Biochemist: The target is the TY-Chap N-terminal domain-containing protein from Nocardia, possibly just one domain of it. Its sequence is: MTDWDQFAEGLAQHLATLPTGAVVKIIESDESAEVPRYAQFLQSDTKLFAEVVGDDWLDEDKGAGEAGERLLAEAGWHQPDDAHSGNWWFDSAWPIDSAAYQRLASMVVTGLRDALRVTDLADFYYEAWNGNAGNRKLDLPLLGIPPLD
The binder is a nanobody of 126 residues, numbered sequentially along the chain. The starting design is: DVQLVESGGGLVQAGGSLRVSCAASGRINSEYFIGWFRQAPGKEREFVAAIHWSARATYYADSVKGRFTISRDSAKNTVYLQMNSLKPEDTAVYYCAAIRKQVFGVDFSEDNVAYWGQGTQVTVSS

Backbone model:
């Protein structure tokens, strides 16, 4: 199983169990960039909100570009707009079944690996917390990447 | 601390153009947008436009979309608001602001403004 397969499987499982108020960020550790490549999630009472960083945030050589934008759109991501901070977005109903979480995780892999051309997850970390519970940290060990210390 | 100094205000006829500038100094980083609010006589101060300090992300109030353009000259640490097709309703004091970035969504309410400039008057005659 590849690192990306492990990541997708773990992400789908973790997204399925997020409490209301949970925020999850999956972030490249790149000290040379002002804004790193990332994906992020917010679990509300009724929806799971998902985003992949849009090109307006990124240095030109790090962005998806025309080809990557086609891949993001074909994977099911909606076009960036002001309401989503210039990010690609997808709103998932909640609750949903395990197949739907697996599809969303696959969409995230397509966004990071294929559209944004992340070659591996070695330089990635996660942040996760519950904004409805005093920003208490959430542990996501199945992702196969480390938390921010 | 962050200091914001506006310039470029003045009097212009309706349909005309004007550019205002905001020179920023101090510790500004990717946690901020730099943007503009305006306050017309007898009105509450309202959001106009913002640009992220480090990235190309820009945002506009509906009332100015298509007419105003915000931009940044990183070498000069200066943010510009190009105002075209000006209307008498655009008459206001324009304030530069440093606005804290949110993790999800955008919130350009005054509650998120960390630093204000002193303002520059823009007057559009009919």
């Amino acid at each position: 199983m590849t690192d990306w397969d492990q990541f997708a499987e773990g992400l789908a499982q973790h997204l399925a169990t997020l409490p209301t108020g949970a925020v999850v960020k999956i972030i490249e550790s790149d000290e040379s960039a002002e804004v790193p490549r990332y994906a992020q999630f917010l679990q509300s009472d009724t929806k799971l909100f998902a985003e992949v960083v849009g090109d307006d945030w990124l240095d030109e050589d790090k962005g998806a570009g025309e080809a990557g934008e086609r891949l993001l759109a074909e994977a099911g991501w909606h076009q960036p707009d002001d309401a989503h901070s210039g990010n690609w977005w997808f709103d998932s109903a909640w609750p949903i079944d395990s197949a739907a979480y697996q599809r969303l995780a696959s969409m995230v892999v397509t966004g990071l690996r294929d559209a944004l051309r992340v070659t591996d997850l070695a330089d990635f970390y996660y942040e996760a917390w519950n904004g409805n519970a005093g920003n208490r940290k959430l542990d996501l060990p199945l992702l196969g990447i480390p938390p921010l210390d | 601390d962050v200091q914001l100094v506006e310039s470029g205000g003045g009097l212009v006829q309706a349909g005309g153009s004007l550019r205002v500038s905001c020179a920023a100094s101090g510790r500004i980083n990717s946690e901020y947008f730099i943007g503009w609010f305006r306050q017309a006589p007898g009105k509450e101060r309202e959001f106009v436009a913002a640009i992220h300090w480090s990235a190309r992300a820009t945002y506009y109030a509906d009332s100015v979309k298509g007419r105003f353009t915000i931009s940044r000259d990183s070498a000069k640490n200066t943010v510009y608001l190009q105002m075209n097709s000006l209307k008498p309703e655009d008459t206001a004091v324009y304030y530069c602001a440093a606005i804290r970035k949110q993790v999800f969504g955008v919130d350009f309410s005054e509650d998120n403004v960390a630093y204000w400039g002193q303002g520059t008057q823009v007057t559009v005659s009919s």
How does it sit?

Structural biologist: In the model, CDR2 does much of the work. H52, A55 and A57 lie against the target's W57, S54 meets E34, and R56 bonds to the backbone of D55 and pairs backbone to backbone with D56. Y59 rests on D82 and S85. From CDR1, F33 also reaches W57, as does K101 from CDR3. F104 fills a greasy patch on the target around Q40, F41, L42 and E51, with V103, G105 and V106 beside it. Just outside the loops, K65 forms a salt bridge with D82. Bear in mind that nothing here is measured: the structures are modelled, and each effect on binding is a computed judgement of the interface in them.

Biochemist: The first step pairs F33Y with R56F. F33 lies on W57, while R56 holds the backbone of D55 and D56. How does predicted affinity change?

Structural biologist: Predicted affinity falls, so the baseline stays as it is. The model finds no dependable placement for Y33 or F56. Phenylalanine has no charge to offer beside two aspartates, which may be part of the problem, but the two mutations are not separated.

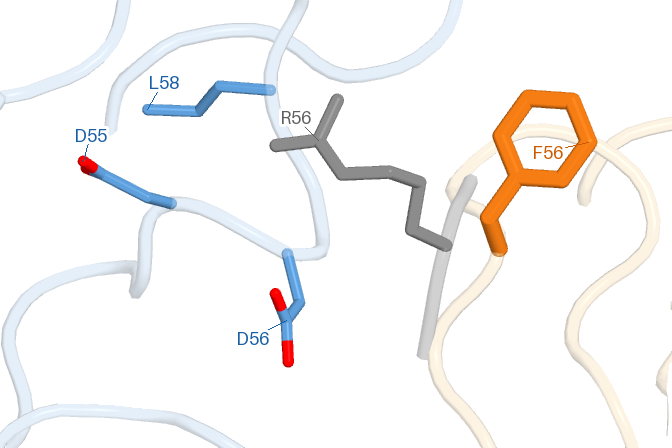
R56F laid onto the earlier design's pose, near target residues D55, D56 and L58, with the old side chain gray, the new one orange and the target blue. Each close-up shows one of several predicted models, with close polar atoms joined by dashes; only those that persist from model to model count as bonds in the text.

Biochemist: Next is Y59F, alone. Y59 packs against D82 and S85, and its side chain hydrogen-bonds to the backbone of S85. Does the mutation improve recognition of the target?

Structural biologist: Yes, recognition is predicted to improve, and F59 joins the baseline. The ring still covers D82 and S85, but the hydrogen bond is gone. Presumably the hydroxyl cost more to bury than its bond repaid.

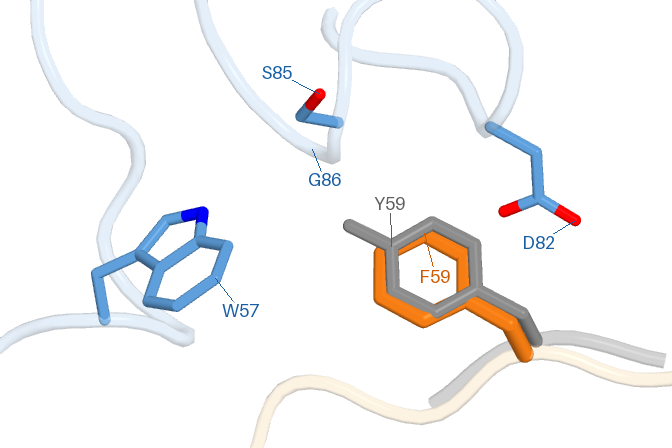
Y59F beside target residues W57, D82, S85 and G86.

Biochemist: The next step combines F59Q, V103L and F104W. F59 sits on D82 and S85, V103 bonds through its backbone to Q40 and touches W129, and F104 fills the greasy patch. Is that a favourable change?

Structural biologist: Unfavourable, and by a wide margin in the prediction. The baseline is kept. None of the three new side chains has a position the model trusts. Tryptophan is bulkier than phenylalanine and may not fit the same space, though the blame can't be divided.

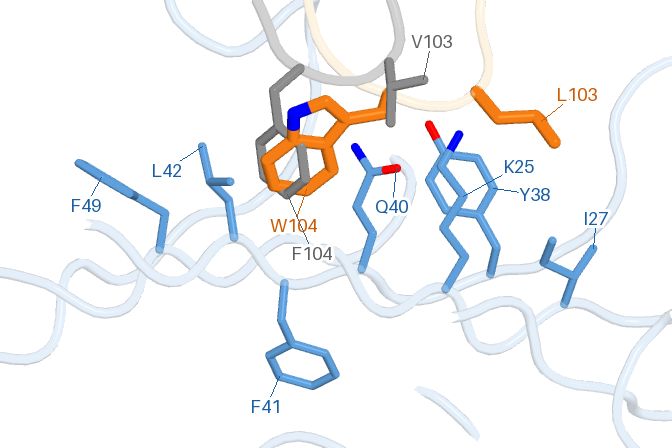
F104W and V103L near target residues K25, I27, Y38, Q40, F41, L42 and F49.

Biochemist: Now F33K, S54K and G105E together. F33 covers W57, S54 leans on E34, and G105 makes a backbone hydrogen bond to S85. Does this weaken or strengthen the association?

Structural biologist: It is predicted to weaken it greatly, so nothing is carried forward. The contacts of all three replacements are unresolved. One likely factor is that K33 puts a charge where a nonpolar ring had faced W57.

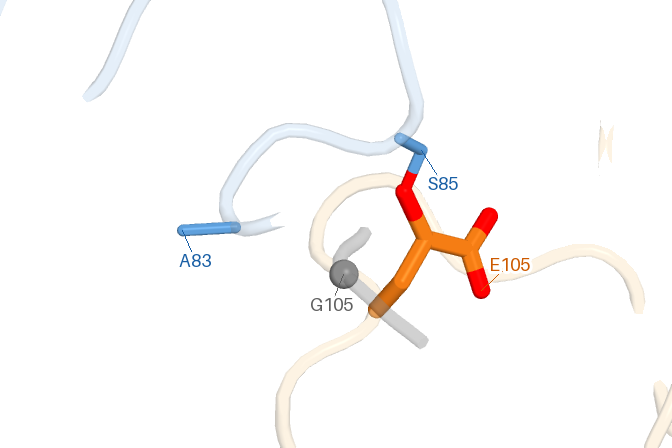
G105E near target residues A83 and S85.

Biochemist: Then F33I with F104P. The first residue packs on W57, the second on Q40, F41, L42 and E51. What happens to predicted affinity?

Structural biologist: It drops sharply, and the baseline is unchanged. Neither new residue is placed reliably. Both mutations remove an aromatic ring from a hydrophobic contact, which probably hurts, but the step can't say which matters more.

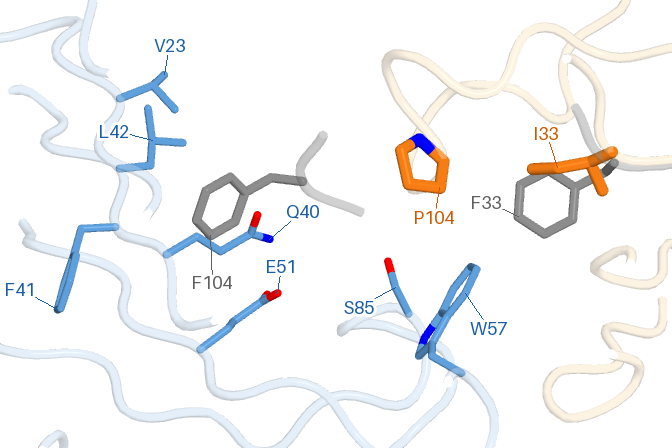
F104P and F33I laid onto the earlier design's pose, near target residues V23, Q40, F41, L42, E51, W57 and S85.

Biochemist: The next step is A55R, A57H and F104L. A55 and A57 both touch W57, A57 also pairs with D56 through the backbone, and F104 sits in its patch. Is recognition better?

Structural biologist: No, the model expects much poorer recognition, and the baseline holds. It gives no trustworthy contacts for the new residues. Arginine and histidine are both much larger than alanine, so crowding against W57 is a plausible cause, with F104L a possible contributor.

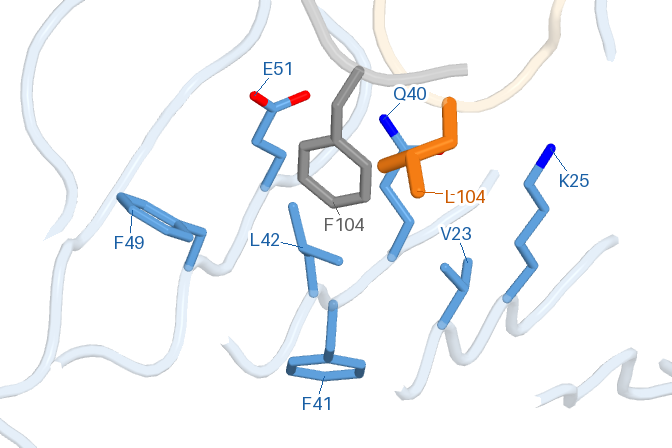
F104L near target residues V23, K25, Q40, F41, L42, F49 and E51.

Biochemist: Now S54V with G105R. S54 packs on E34, and G105 bonds to S85 through its backbone. Would you call this pair favourable?

Structural biologist: Favourable, by prediction, and both mutations enter the baseline. V54 still packs on E34. R105 gives up the backbone bond to S85 and forms a salt bridge with E51, a natural match of opposite charges. Nearby, F59 now also reaches W57, and the backbone bond to Q40 passes from V103 to F104, while V103 bonds to K25 instead. Which mutation helps is not resolved.

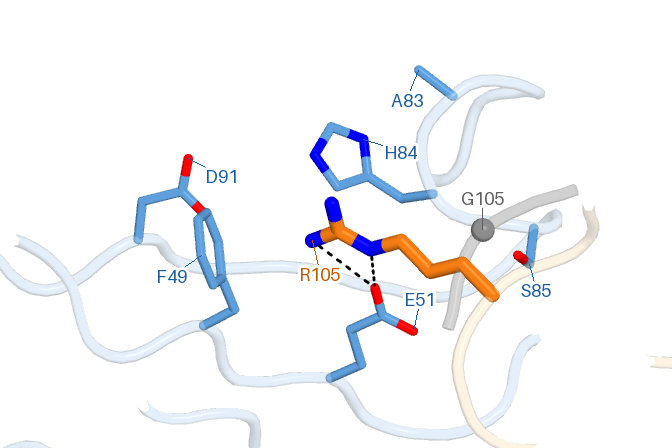
G105R near target residues F49, E51, A83, H84, S85 and D91.

Biochemist: F33Y returns, this time with V103W. F33 lies on W57; V103 touches W129 and bonds to K25 through its backbone. Is the association weaker or stronger?

Structural biologist: Much weaker, according to the prediction, so the baseline stands. Neither new side chain settles into a credible position. Tryptophan is far larger than valine and may be too big for this spot, but F33Y could share the fault.

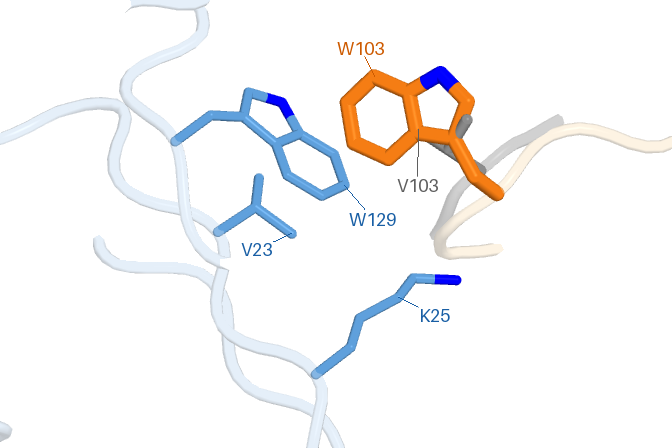
V103W near target residues V23, K25 and W129.

Biochemist: Next come E31D, A57P and R105G. E31 has no steady contact with the target, A57 packs on D56 and W57 and pairs with D56 through its backbone, and R105 holds E51. How does predicted affinity respond?

Structural biologist: Predicted affinity rises, and all three are carried forward, which returns position 105 to glycine. D31 still has no steady contact. P57 keeps its packing but loses the backbone bond to D56, as expected of a residue with no backbone N–H. G105 trades the salt bridge for its earlier backbone bond to S85, and V103 again bonds to Q40. The gain belongs to the set, not to any one mutation.

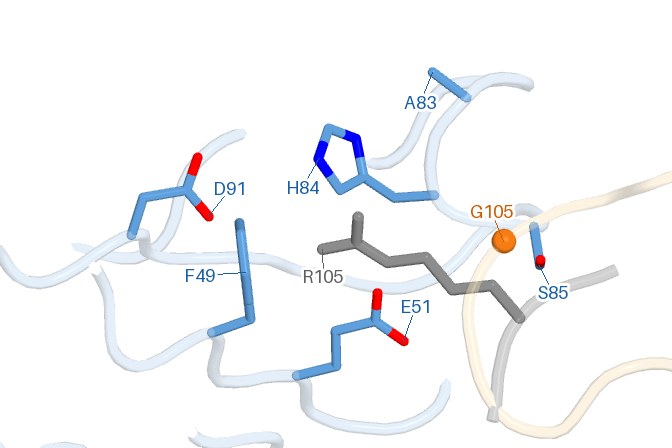
R105G near target residues F49, E51, A83, H84, S85 and D91.

Biochemist: Now F104L with V106I. F104 packs on Q40, F41, L42, F49 and E51, and V106 on S85. Does the pair improve recognition?

Structural biologist: No, it is predicted to be far worse, and the baseline stays. L104 keeps Q40, L42 and E51 but loses F41 and F49, while I106 still touches S85. The smaller, non-aromatic leucine probably fills the patch less well, although V106I is not cleared.

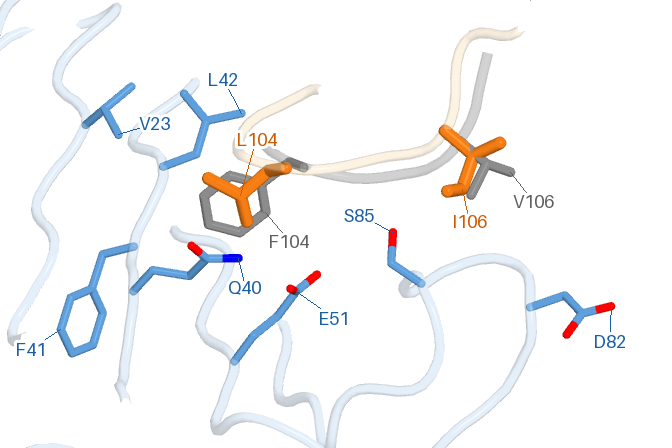
F104L and V106I near target residues V23, Q40, F41, L42, E51, D82 and S85.

Biochemist: V106I comes back, now with P57K. P57 rests on D56 and W57, and V106 on S85. Favourable or not?

Structural biologist: Unfavourable, with a large predicted loss; neither is kept. K57 retains the packing and even adds a salt bridge with D56, and I106 still packs on S85. But R56 loses its listed contacts with D55 and D56. Perhaps the new lysine competes with it for the same acidic surface.

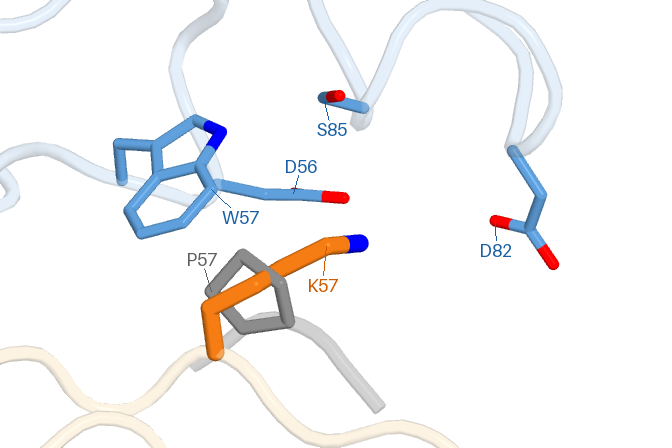
P57K near target residues D56, W57, D82 and S85.

Biochemist: The next step is S30M, A55R and G105S. S30 only grazes E34, A55 packs on W57, and G105 bonds to the backbone-side partner S85 through its own backbone. Does the association weaken or strengthen?

Structural biologist: It weakens badly in the prediction, and the baseline is untouched. The model is unsure where any of the three goes. A55R again puts a long, charged side chain in place of a tiny one against W57, a likely but unproven cause.

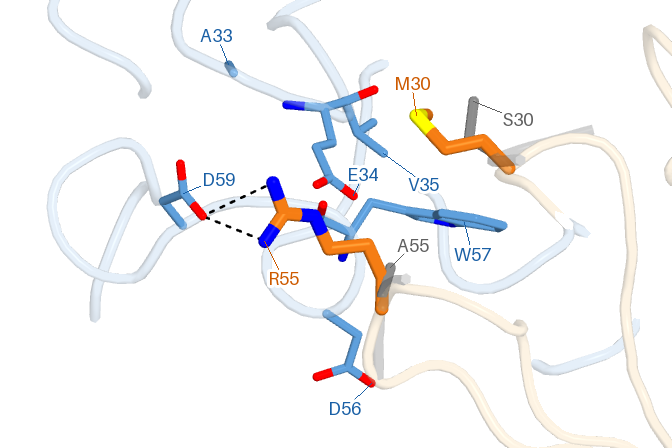
A55R and S30M near target residues A33, E34, V35, D56, W57 and D59.

Biochemist: K101I is tested alone. K101 packs on W57. What does it do to predicted affinity?

Structural biologist: It lowers it severely, so K101 stays. I101 still packs on W57, so the contacts alone don't explain the loss. The missing positive charge, close to an acidic stretch of the target, is a reasonable suspect.

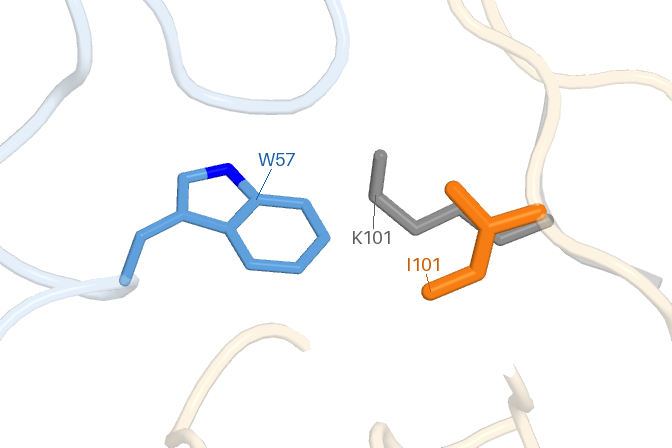
K101I beside target residue W57.

Biochemist: Then H52R with K101F. Both original residues pack on W57. Is the target recognised any better?

Structural biologist: No, recognition is predicted to be much worse, and both original residues remain. The new contacts can't be read with confidence. K101F removes the same positive charge as K101I, which may matter again, but H52R is untested by itself.

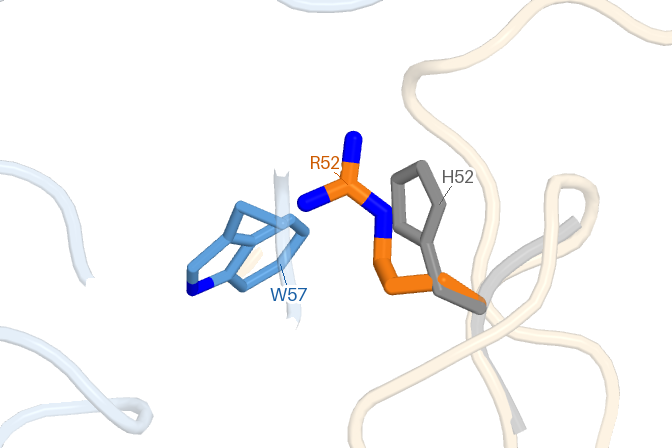
H52R laid onto the earlier design's pose, beside target residue W57.

Biochemist: Now F104Y alone, which adds just a hydroxyl to the ring packed on Q40, F41, L42, F49 and E51. Is it a favourable change?

Structural biologist: Unfavourable, and strongly so by prediction; F104 is retained. Y104 gains a hydrogen bond to E51 and keeps most of the packing, but loses F41. The likely reading is that a polar group is costly in this greasy patch, even with a partner.

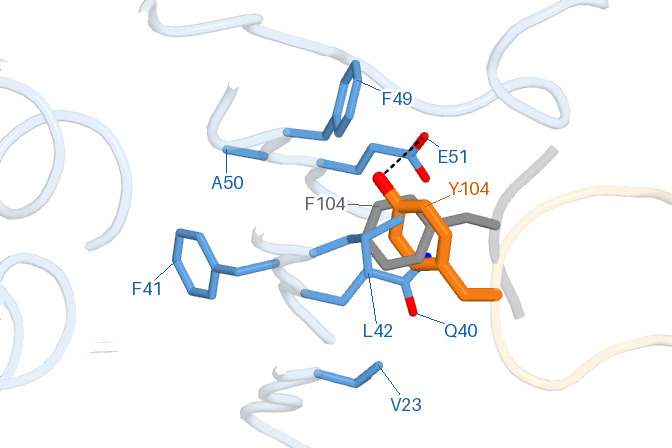
F104Y near target residues V23, Q40, F41, L42, F49, A50 and E51.

Biochemist: The next step trims three residues: F33V, F104I and V106A. They pack on W57, the greasy patch and S85 respectively. Weaker or stronger association?

Structural biologist: Far weaker, the model predicts, and the baseline is kept. No new contact is placed securely. All three side chains shrink, so lost hydrophobic contact is the simplest inference, shared among them.

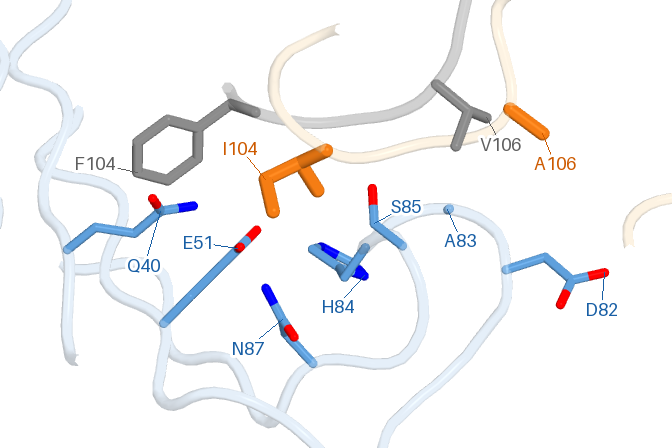
F104I and V106A laid onto the earlier design's pose, near target residues Q40, E51, D82, A83, H84, S85 and N87.

Biochemist: Next, R56K with P57R. R56 bonds to the backbone of D55 and L58, pairs with D56 through the backbone, and packs on D56. P57 covers D56 and W57. How does predicted affinity move?

Structural biologist: It falls steeply, so neither mutation is carried forward. R57 forms salt bridges with D56 and D82 and still touches W57. K56 keeps only the backbone pairing with D56. The new charge pairs evidently don't make up for what is lost, perhaps because lysine offers fewer hydrogen-bonding groups than arginine.

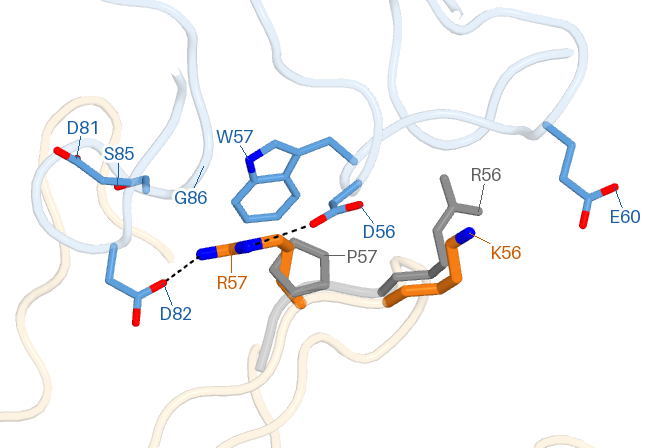
P57R and R56K near target residues D56, W57, E60, D81, D82, S85 and G86.

Biochemist: And R56H, F59Y and K101D together? R56 has the contacts you just described, F59 packs on D82 and S85, and K101 on W57. Does recognition improve?

Structural biologist: No, a much poorer fit is predicted, and the baseline is unchanged. All three new residues lack a reliable placement. K101D swaps a positive charge for a negative one near target acids, so repulsion is plausible, but the effects can't be separated.

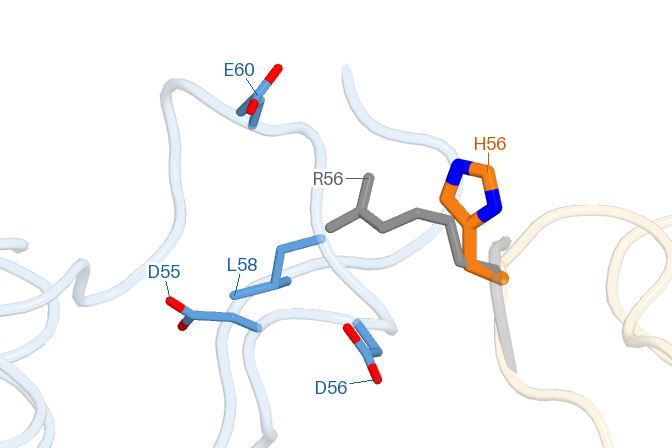
R56H laid onto the earlier design's pose, near target residues D55, D56, L58 and E60.

Biochemist: So which design comes out best?

Structural biologist: The one from the step with E31D, A57P and R105G. It differs from the start by E31D, S54V, A57P and Y59F, and is predicted to bind far better. Its sequence is: DVQLVESGGGLVQAGGSLRVSCAASGRINSDYFIGWFRQAPGKEREFVAAIHWVARPTFYADSVKGRFTISRDSAKNTVYLQMNSLKPEDTAVYYCAAIRKQVFGVDFSEDNVAYWGQGTQVTVSS

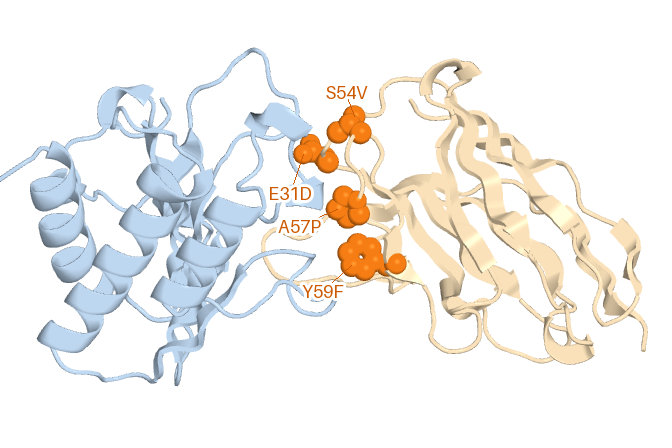
The whole final complex, with the target pale blue, the binder pale orange and the side chains that differ from the start as orange spheres.

Biochemist: What does this target want from a binder?

Structural biologist: The predictions favor a nonpolar aromatic at 104, in the patch around F41 and L42. Tyrosine fails there on its own, and W, L, I and P fail in combinations. Around W57, they favor F33, H52, a small A55 and a positive K101; only K101I was isolated, and every replacement at 33 came with others. P57 does well as part of a set, whereas K57 and R57 sit in losing ones despite their salt bridges.

R56 suits the backbone of D55 and L58, and no substitute tried there helps. At 59, phenylalanine is favored over tyrosine, the clearest gain from a single mutation. V54 is compatible with E34, and G105 with S85, though R105 also appeared in an improved design. V103 and V106 are best left alone, with the doubt that their replacements were never tested singly.

The thing to avoid is trading a good hydrophobic fit for one extra polar contact: a new hydrogen bond or salt bridge does not guarantee better predicted binding.